Nanobody designs against an archaeal Sm domain-containing protein

The surface covered on this archaeal Sm domain-containing protein was a patch of beta strands and adjoining loops, mixing nonpolar and charged side chains. The binder was a 126-residue nanobody. All complexes described here were modeled, so every binding outcome is a prediction and not a measurement.

Target sequence: MSGNQATNKKPLSALNSNLNKPAYVMLKNGFSYKGVLTKADSQMNLILQEVVEYNSEKPSASLGTVLIRGNNILYIKVGDFLE

Starting nanobody: QVQLVESGGGSVQAGGSLRLSCAASGNISSIKLMGWFRQAPGKEREGVAALETSNGRTYYADSVKGRFTVSLDNAKNTVYLQMNSLKPEDTALYYCAANTFPSPRLALYAGFYEYWGQGTQVTVSA

The predicted pose of the binder on its target:
């Protein structure tokens, strides 16, 4: 049980080390979000700013500030990632 | 539906200057942000400079501030990177990139950009 929860979560310290940096968040429903990570909690709930929403790799909307619930996240990349 | 073509790369001695050009074509009216990135062998691609097309606001990496200048010629749909006081650590493949949304905090972040050129090599000898 603990292993499944650990494999589905980013460690909080890695998220906190990357506050105010770029983030890419892929949701379980296939939408993704690029923005600046400004807050994260122990449940992987995130606040992103300057967010652009992507549907099938195409930008679909500019959303400003977005709260993303941790249980909707498939994976997250933080920091200065490429692709 | 945006094509970007870089030119102006080459070899120079340290302290020299180069001007890179990036000509944009296609659906250019949708482009709100244009940027220059570079990648040295074995390193991650990093942001160098960027410009918002609607208001002319510019962004620079700390490592190039005061030495590099980004500018836009709207009539030619061409963005330039003037590189002065070049150093050996500026040696890299330089890419032009474009995006349909602006962002002050993501302007120098490569993962934000949608369209990319093929790059032009800059080599600075000691």
């Amino acid at each position: 049980m603990s292993g499944n929860q650990a494999t589905n979560k980013k460690p909080l310290s890695a998220l906190n080390s990357n506050l105010n940096k770029p983030a890419y968040v892929m949701l379980k429903n296939g939408f993704s979000y690029k923005g600046v990570l400004t807050k994260a909690d122990s449940q992987m709930n995130l606040i992103l700013q300057e967010v652009v929403e992507y549907n099938s790799e195409k930008p679909s909307a500019s959303l400003g500030t977005v709260l993303i619930r941790g249980n909707n996240i498939l994976y997250i990349k933080v920091g200065d990632f490429l692709e | 539906q945006v094509q970007l073509v870089e030119s102006g790369g080459g070899s120079v001695q340290a302290g020299g200057s180069l001007r890179l050009s990036c000509a944009a074509s296609g659906n250019i009216s949708s482009i709100k942000l244009m940027g220059w990135f570079r990648q040295a062998p074995g390193k991650e691609r990093e942001g160098v400079a960027a410009l918002e097309t609607s208001n002319g606001r510019t962004y620079y990496a700390d490592s190039v501030k005061g030495r590099f200048t980004v500018s836009l010629d709207n009539a030619k749909n061409t963005v330039y990177l003037q590189m002065n006081s070049l150093k050996p650590e500026d040696t890299a493949l330089y890419y032009c990139a474009a995006n349909t949304f602006p962002s002050p905090r993501l302007a120098l972040y490569a993962g934000f950009y949608e369209y990319w050129g093929q790059g032009t090599q800059v080599t600075v000898s000691a």

Numbering is sequential along each chain and follows no antibody scheme. Mutations were all in the binder, in CDR3 unless noted. Each design was made from and compared with the template, meaning the best design up to that point.

The first design, N99H, replaced an asparagine with no steady target contact. Predicted affinity was lower, and the starting sequence remained the template. The complex could not be modeled with confidence, leaving the cause unclear.

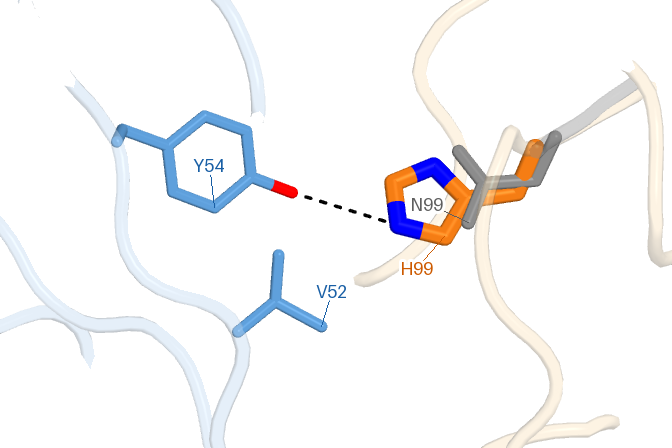
N99H near target V52 and Y54, with the old side chain in gray, the new one in orange and target residues in blue. Dashes in these pictures mark polar contacts in a single prediction; the text follows the consensus of the predictions, so the two can differ.

S103N changed a serine that hydrogen-bonded to target E50. It was predicted to diminish binding and was dropped. No reliable binding mode emerged; the longer amide may have fitted poorly where a short hydroxyl had served.

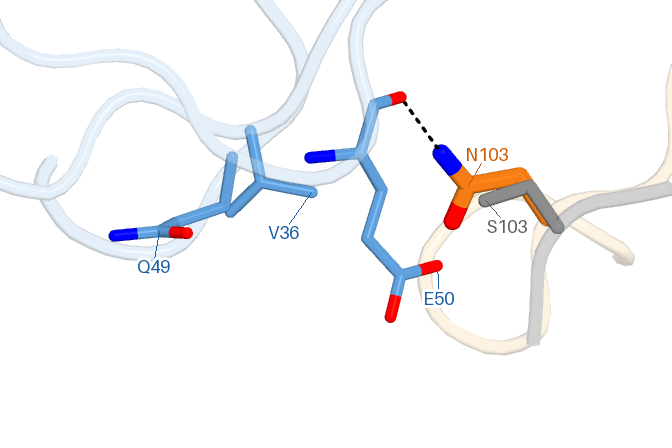
S103N with target V36, Q49 and E50.

The next design paired L33V, at a CDR1 leucine without steady target contact, with T100I, at a threonine that grazed target P59. Predicted affinity fell, and the pair was set aside. The binder's placement was uncertain, and neither mutation could be blamed individually.

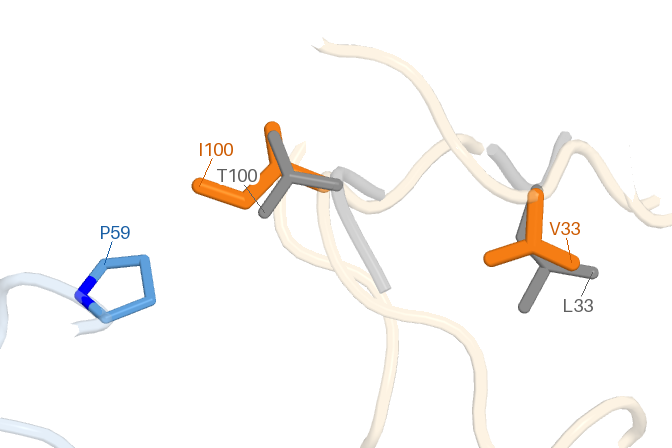
T100I and L33V, with target P59.

F101V and Y109M removed two aromatic rings: F101 had rested on target V52, P59, A61 and S62, and Y109 on target P22 and D80. The combination lowered predicted affinity and was rejected. It gave no dependable complex, perhaps because the substitutes lacked the rings' broad packing surfaces.

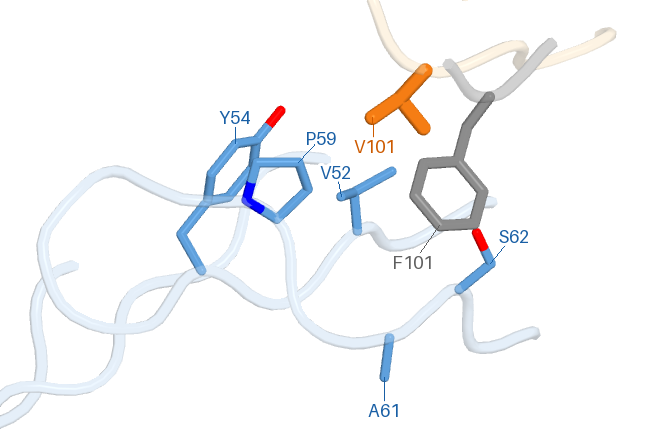
F101V with target V52, Y54, P59, A61 and S62.

E114K reversed the charge of a glutamate lying against target P59. Predicted affinity was lower, so the glutamate stayed. The model was too uncertain to show contacts, though a positive charge may have been unwelcome on a surface carrying target lysines.

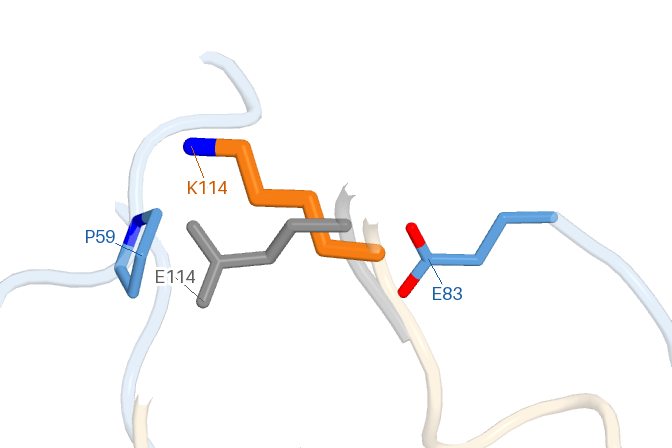
E114K with target P59 and E83.

T100I was then combined with A110K; the original threonine and alanine only brushed target P59 and L82, respectively. This design was predicted to boost binding and became the template. I100 packed on P59, while K110 formed a salt bridge and backbone hydrogen bonds with target D80 and lay against target F81 and L82. Binder G111 also gained a backbone hydrogen bond to D80, and framework W116 reached L82. Lysine plausibly suited this spot by offering both a positive tip and a nonpolar stem, although its contribution was not isolated.

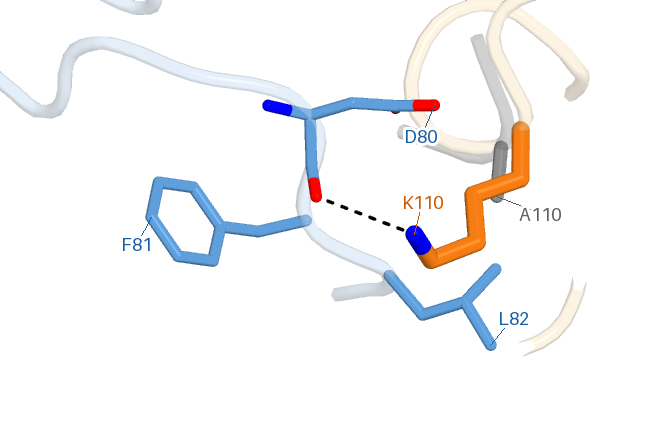
A110K with target D80, F81 and L82.

G111L added a side chain to a glycine that made backbone hydrogen bonds to target K34 and D80. Predicted affinity dropped, and the template was unchanged. The leucine kept those bonds and packed on K34 and F81, and binder E114 gained a hydrogen bond to target Y54, but binder I100 lost contact with P59. The added bulk may have shifted the loop.

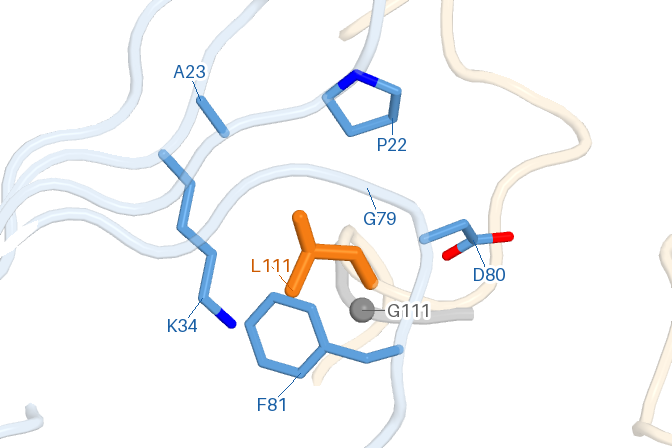
G111L with target P22, K34, D80 and F81.

F112A cut back a phenylalanine that sat on target V52. Predicted affinity was much lower, and the mutation was discarded. The binder no longer had a well-defined position, suggesting that the ring supported the interface, the loop's shape or both.

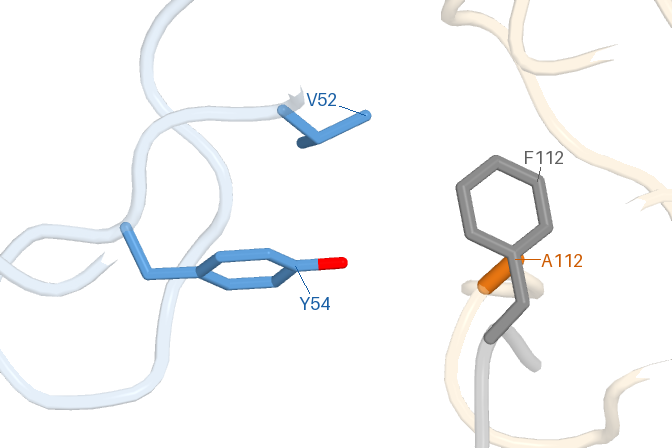
F112A with target V52 and Y54.

P104G and E114K together replaced a proline at the fringe of target E50 and the glutamate against target P59. The pair was predicted to diminish binding sharply and was not kept. No trustworthy complex resulted. E114K had already been unfavorable alone, and glycine may additionally have loosened the loop.

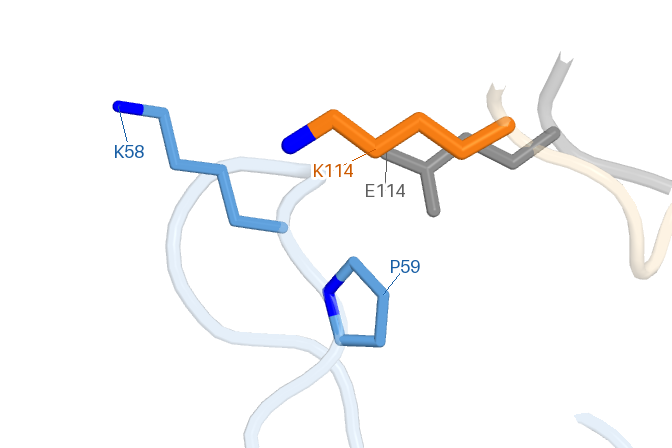
E114K with target K58 and P59.

F101I put a branched aliphatic side chain in place of the ring covering target V52, P59, A61 and S62. The predicted loss of affinity was large, so phenylalanine was retained. The binding mode became uncertain, implying that hydrophobicity alone was insufficient and the ring's shape mattered.

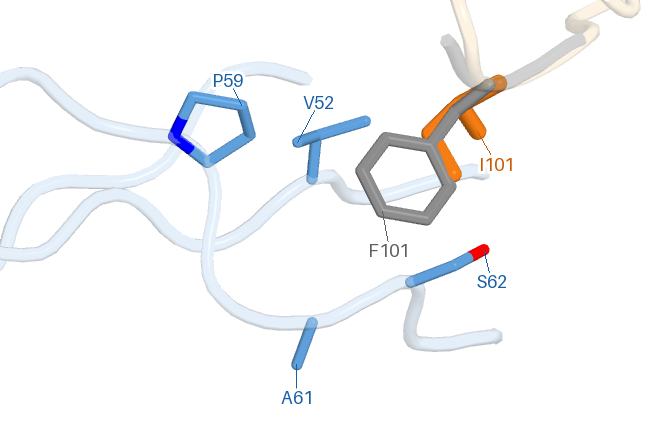
F101I with target V52, P59, A61 and S62.

I100V and Y109F trimmed the isoleucine on target P59 and the tyrosine on target P22 and D80. Predicted affinity was lower, and neither was carried forward. Both new residues touched the same partners as before, so the contacts did not explain the decline.

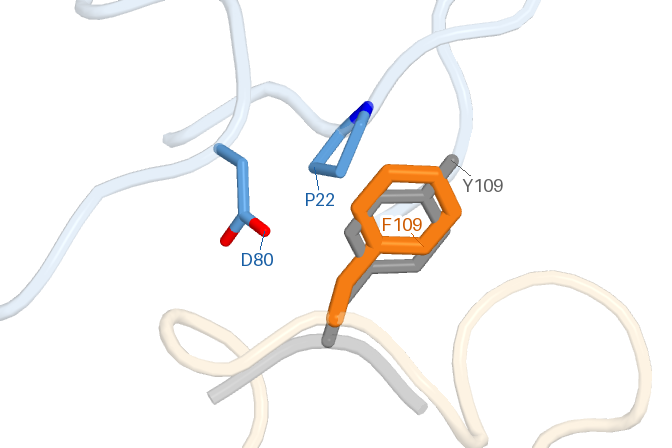
Y109F with target P22 and D80.

Another design joined Y109F, at the ring on target P22 and D80, to K110D, at the lysine engaging target D80, F81 and L82. Predicted affinity fell steeply, and the template stood. The model gave no convincing arrangement. Y109F had been compatible with a defined complex in the previous design, making repulsion between binder D110 and target D80 the likelier cause.

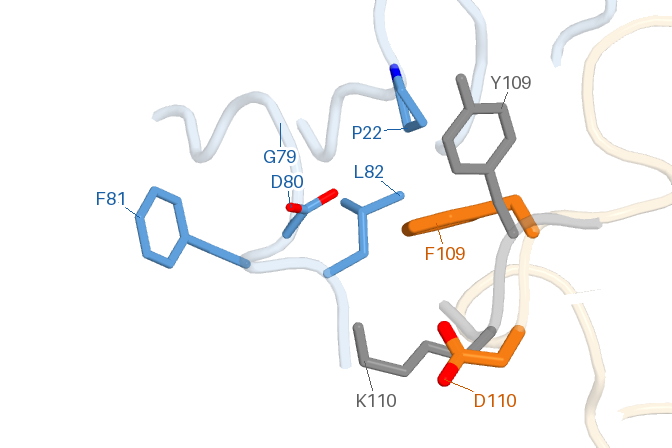
Y109F and K110D with target P22, D80, F81 and L82.

G111S and E114D altered the glycine bonded through its backbone to target K34 and D80 and the glutamate against target P59. Predicted affinity was much higher, making this the new template. S111 preserved the backbone bonds, added a hydrogen bond to D80 and packed on D80 and F81. D114 formed a salt bridge with K34 and both hydrogen-bonded to and packed on target Y54, while binder F112 gained a backbone bond to K34. Short polar side chains apparently fitted this polar network well, but the credit could not be divided between them.

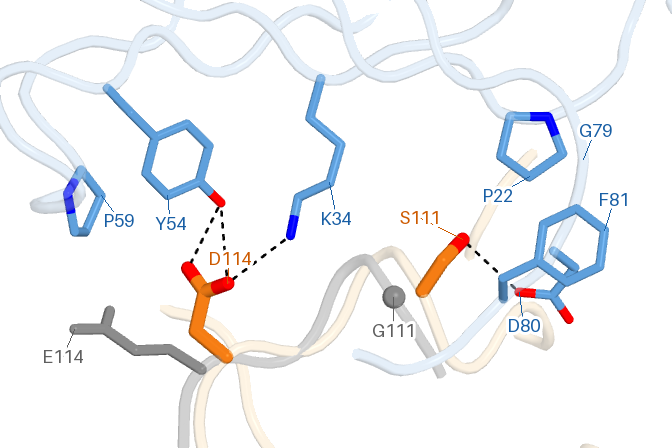
G111S and E114D with target K34, Y54, P59, D80 and F81.

S103L and S111G removed two serines, the first hydrogen-bonded to target E50 and the second engaged with target K34, D80 and F81. Together they were predicted to diminish binding greatly, and both serines stayed. No credible complex was obtained. Losing a hydroxyl beside each of two target acids was a plausible reason, though either mutation could have dominated.

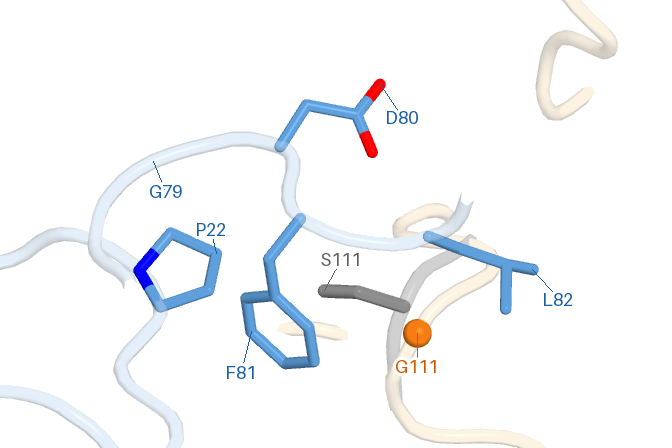
S111G with target P22, D80, F81 and L82.

P102V replaced a proline that had no steady contact with the target. Predicted affinity rose, and the mutation entered the template. The valine made no steady contact either, so any benefit was presumably indirect, perhaps through the conformation of CDR3.

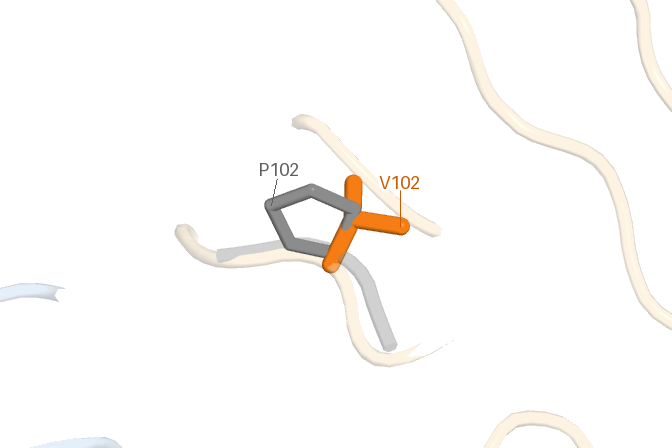
P102V, with no target residue close enough to be drawn.

Y109R exchanged the ring on target P22 and D80 for a long, positive side chain. Predicted affinity was far lower, and tyrosine was kept. Arginine touched the same residues, but neighboring binder K110 lost its salt bridge to D80. The extra charge may have disturbed that pairing, and a flexible chain probably covered the proline less well.

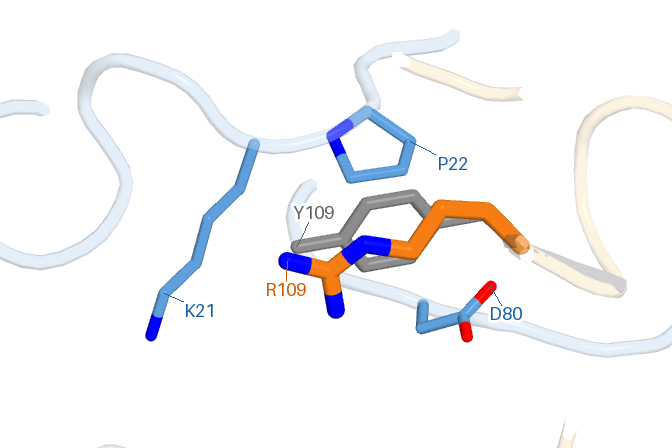
Y109R with target K21, P22 and D80.

K110T shortened the lysine that paired with target D80 and packed on F81 and L82. It was predicted to diminish binding and was not adopted. Threonine still hydrogen-bonded to D80, but the salt bridge and packing disappeared, as did the packing of binder S111 on D80. Both charge and reach therefore seemed useful here.

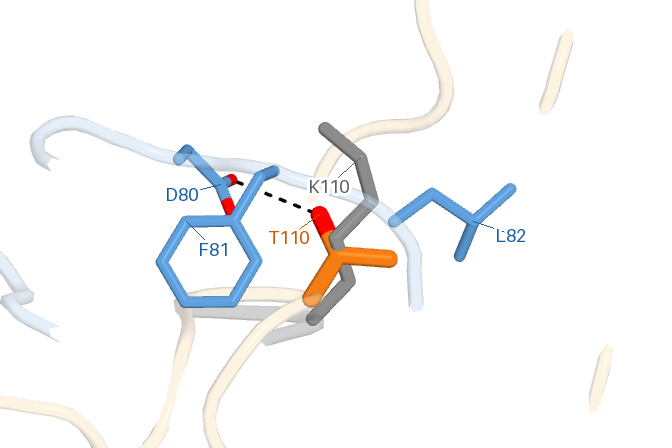
K110T with target D80, F81 and L82.

F101W enlarged the ring that, in this template, lay on target V52, A61 and S62. Predicted affinity was lower, leaving phenylalanine in place. Tryptophan had the same partners, so the contacts offered no explanation. Taken with the valine and isoleucine designs, this suggested a site suited to phenylalanine's size and shape.

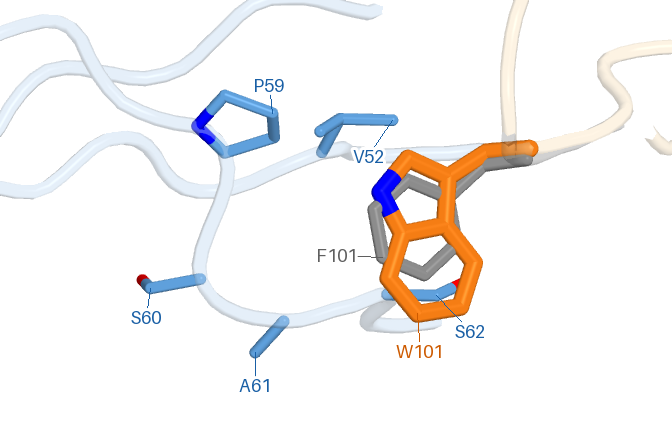
F101W with target V52, P59, S60, A61 and S62.

N99H was tried again on the current template, where the asparagine still lacked steady target contact. This time it was predicted to boost binding and was kept. Histidine packed on target V52 and hydrogen-bonded to target Y54. Binder F101 gained contact with target S60, while binder S103 lost packing on E50 but held its hydrogen bond. Since N99H had been unfavorable in the starting sequence, the intervening mutations may have positioned the loop so that the ring could fit.

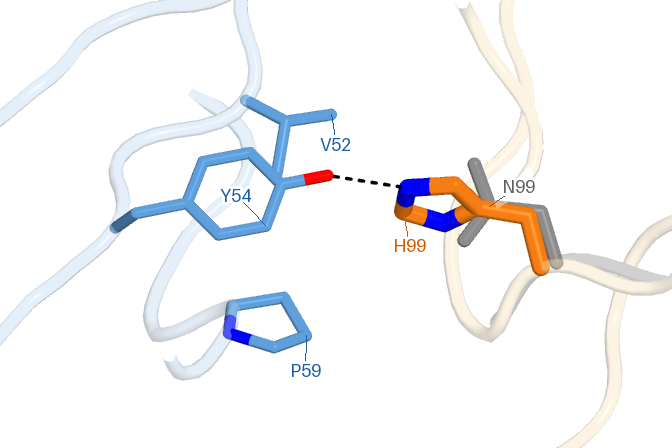
N99H with target V52, Y54 and P59.

That design was the best overall. It carried N99H, T100I, P102V, A110K, G111S and E114D, with a confidently modeled interface and much higher predicted affinity than the starting nanobody.

Final nanobody: QVQLVESGGGSVQAGGSLRLSCAASGNISSIKLMGWFRQAPGKEREGVAALETSNGRTYYADSVKGRFTVSLDNAKNTVYLQMNSLKPEDTALYYCAAHIFVSPRLALYKSFYDYWGQGTQVTVSA

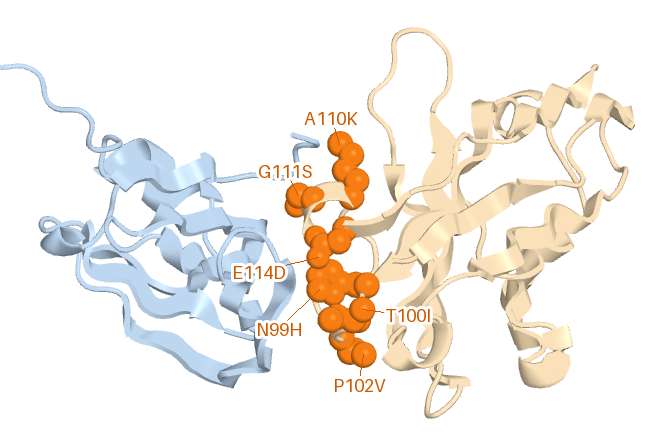
The whole final complex, with the target in pale blue, the binder in pale orange and side chains differing from the start as orange spheres.

The predictions favored a CDR3 that combined fitted rings with complementary charges. Around target V52 and P59 to S62, they preferred binder F101 and F112, supported by I100 and, in the improved loop, H99. Target P22 and D80 were best covered by binder Y109. Target D80 to L82 favored a long positive side chain at binder 110 beside a small hydroxyl at 111, while target K34 and Y54 favored a short acid at 114. Binder S103 and R105 engaged target E50, and L106 covered target P22, G35 and V36, although R105 and L106 were never varied. Away from the contacts, valine was preferred to proline at binder 102.

On the binder, the predictions argued against removing the rings at 101, 109 or 112, enlarging 101, 103 or 111, placing an acid or a short side chain at 110, and putting a positive charge at 109 or 114.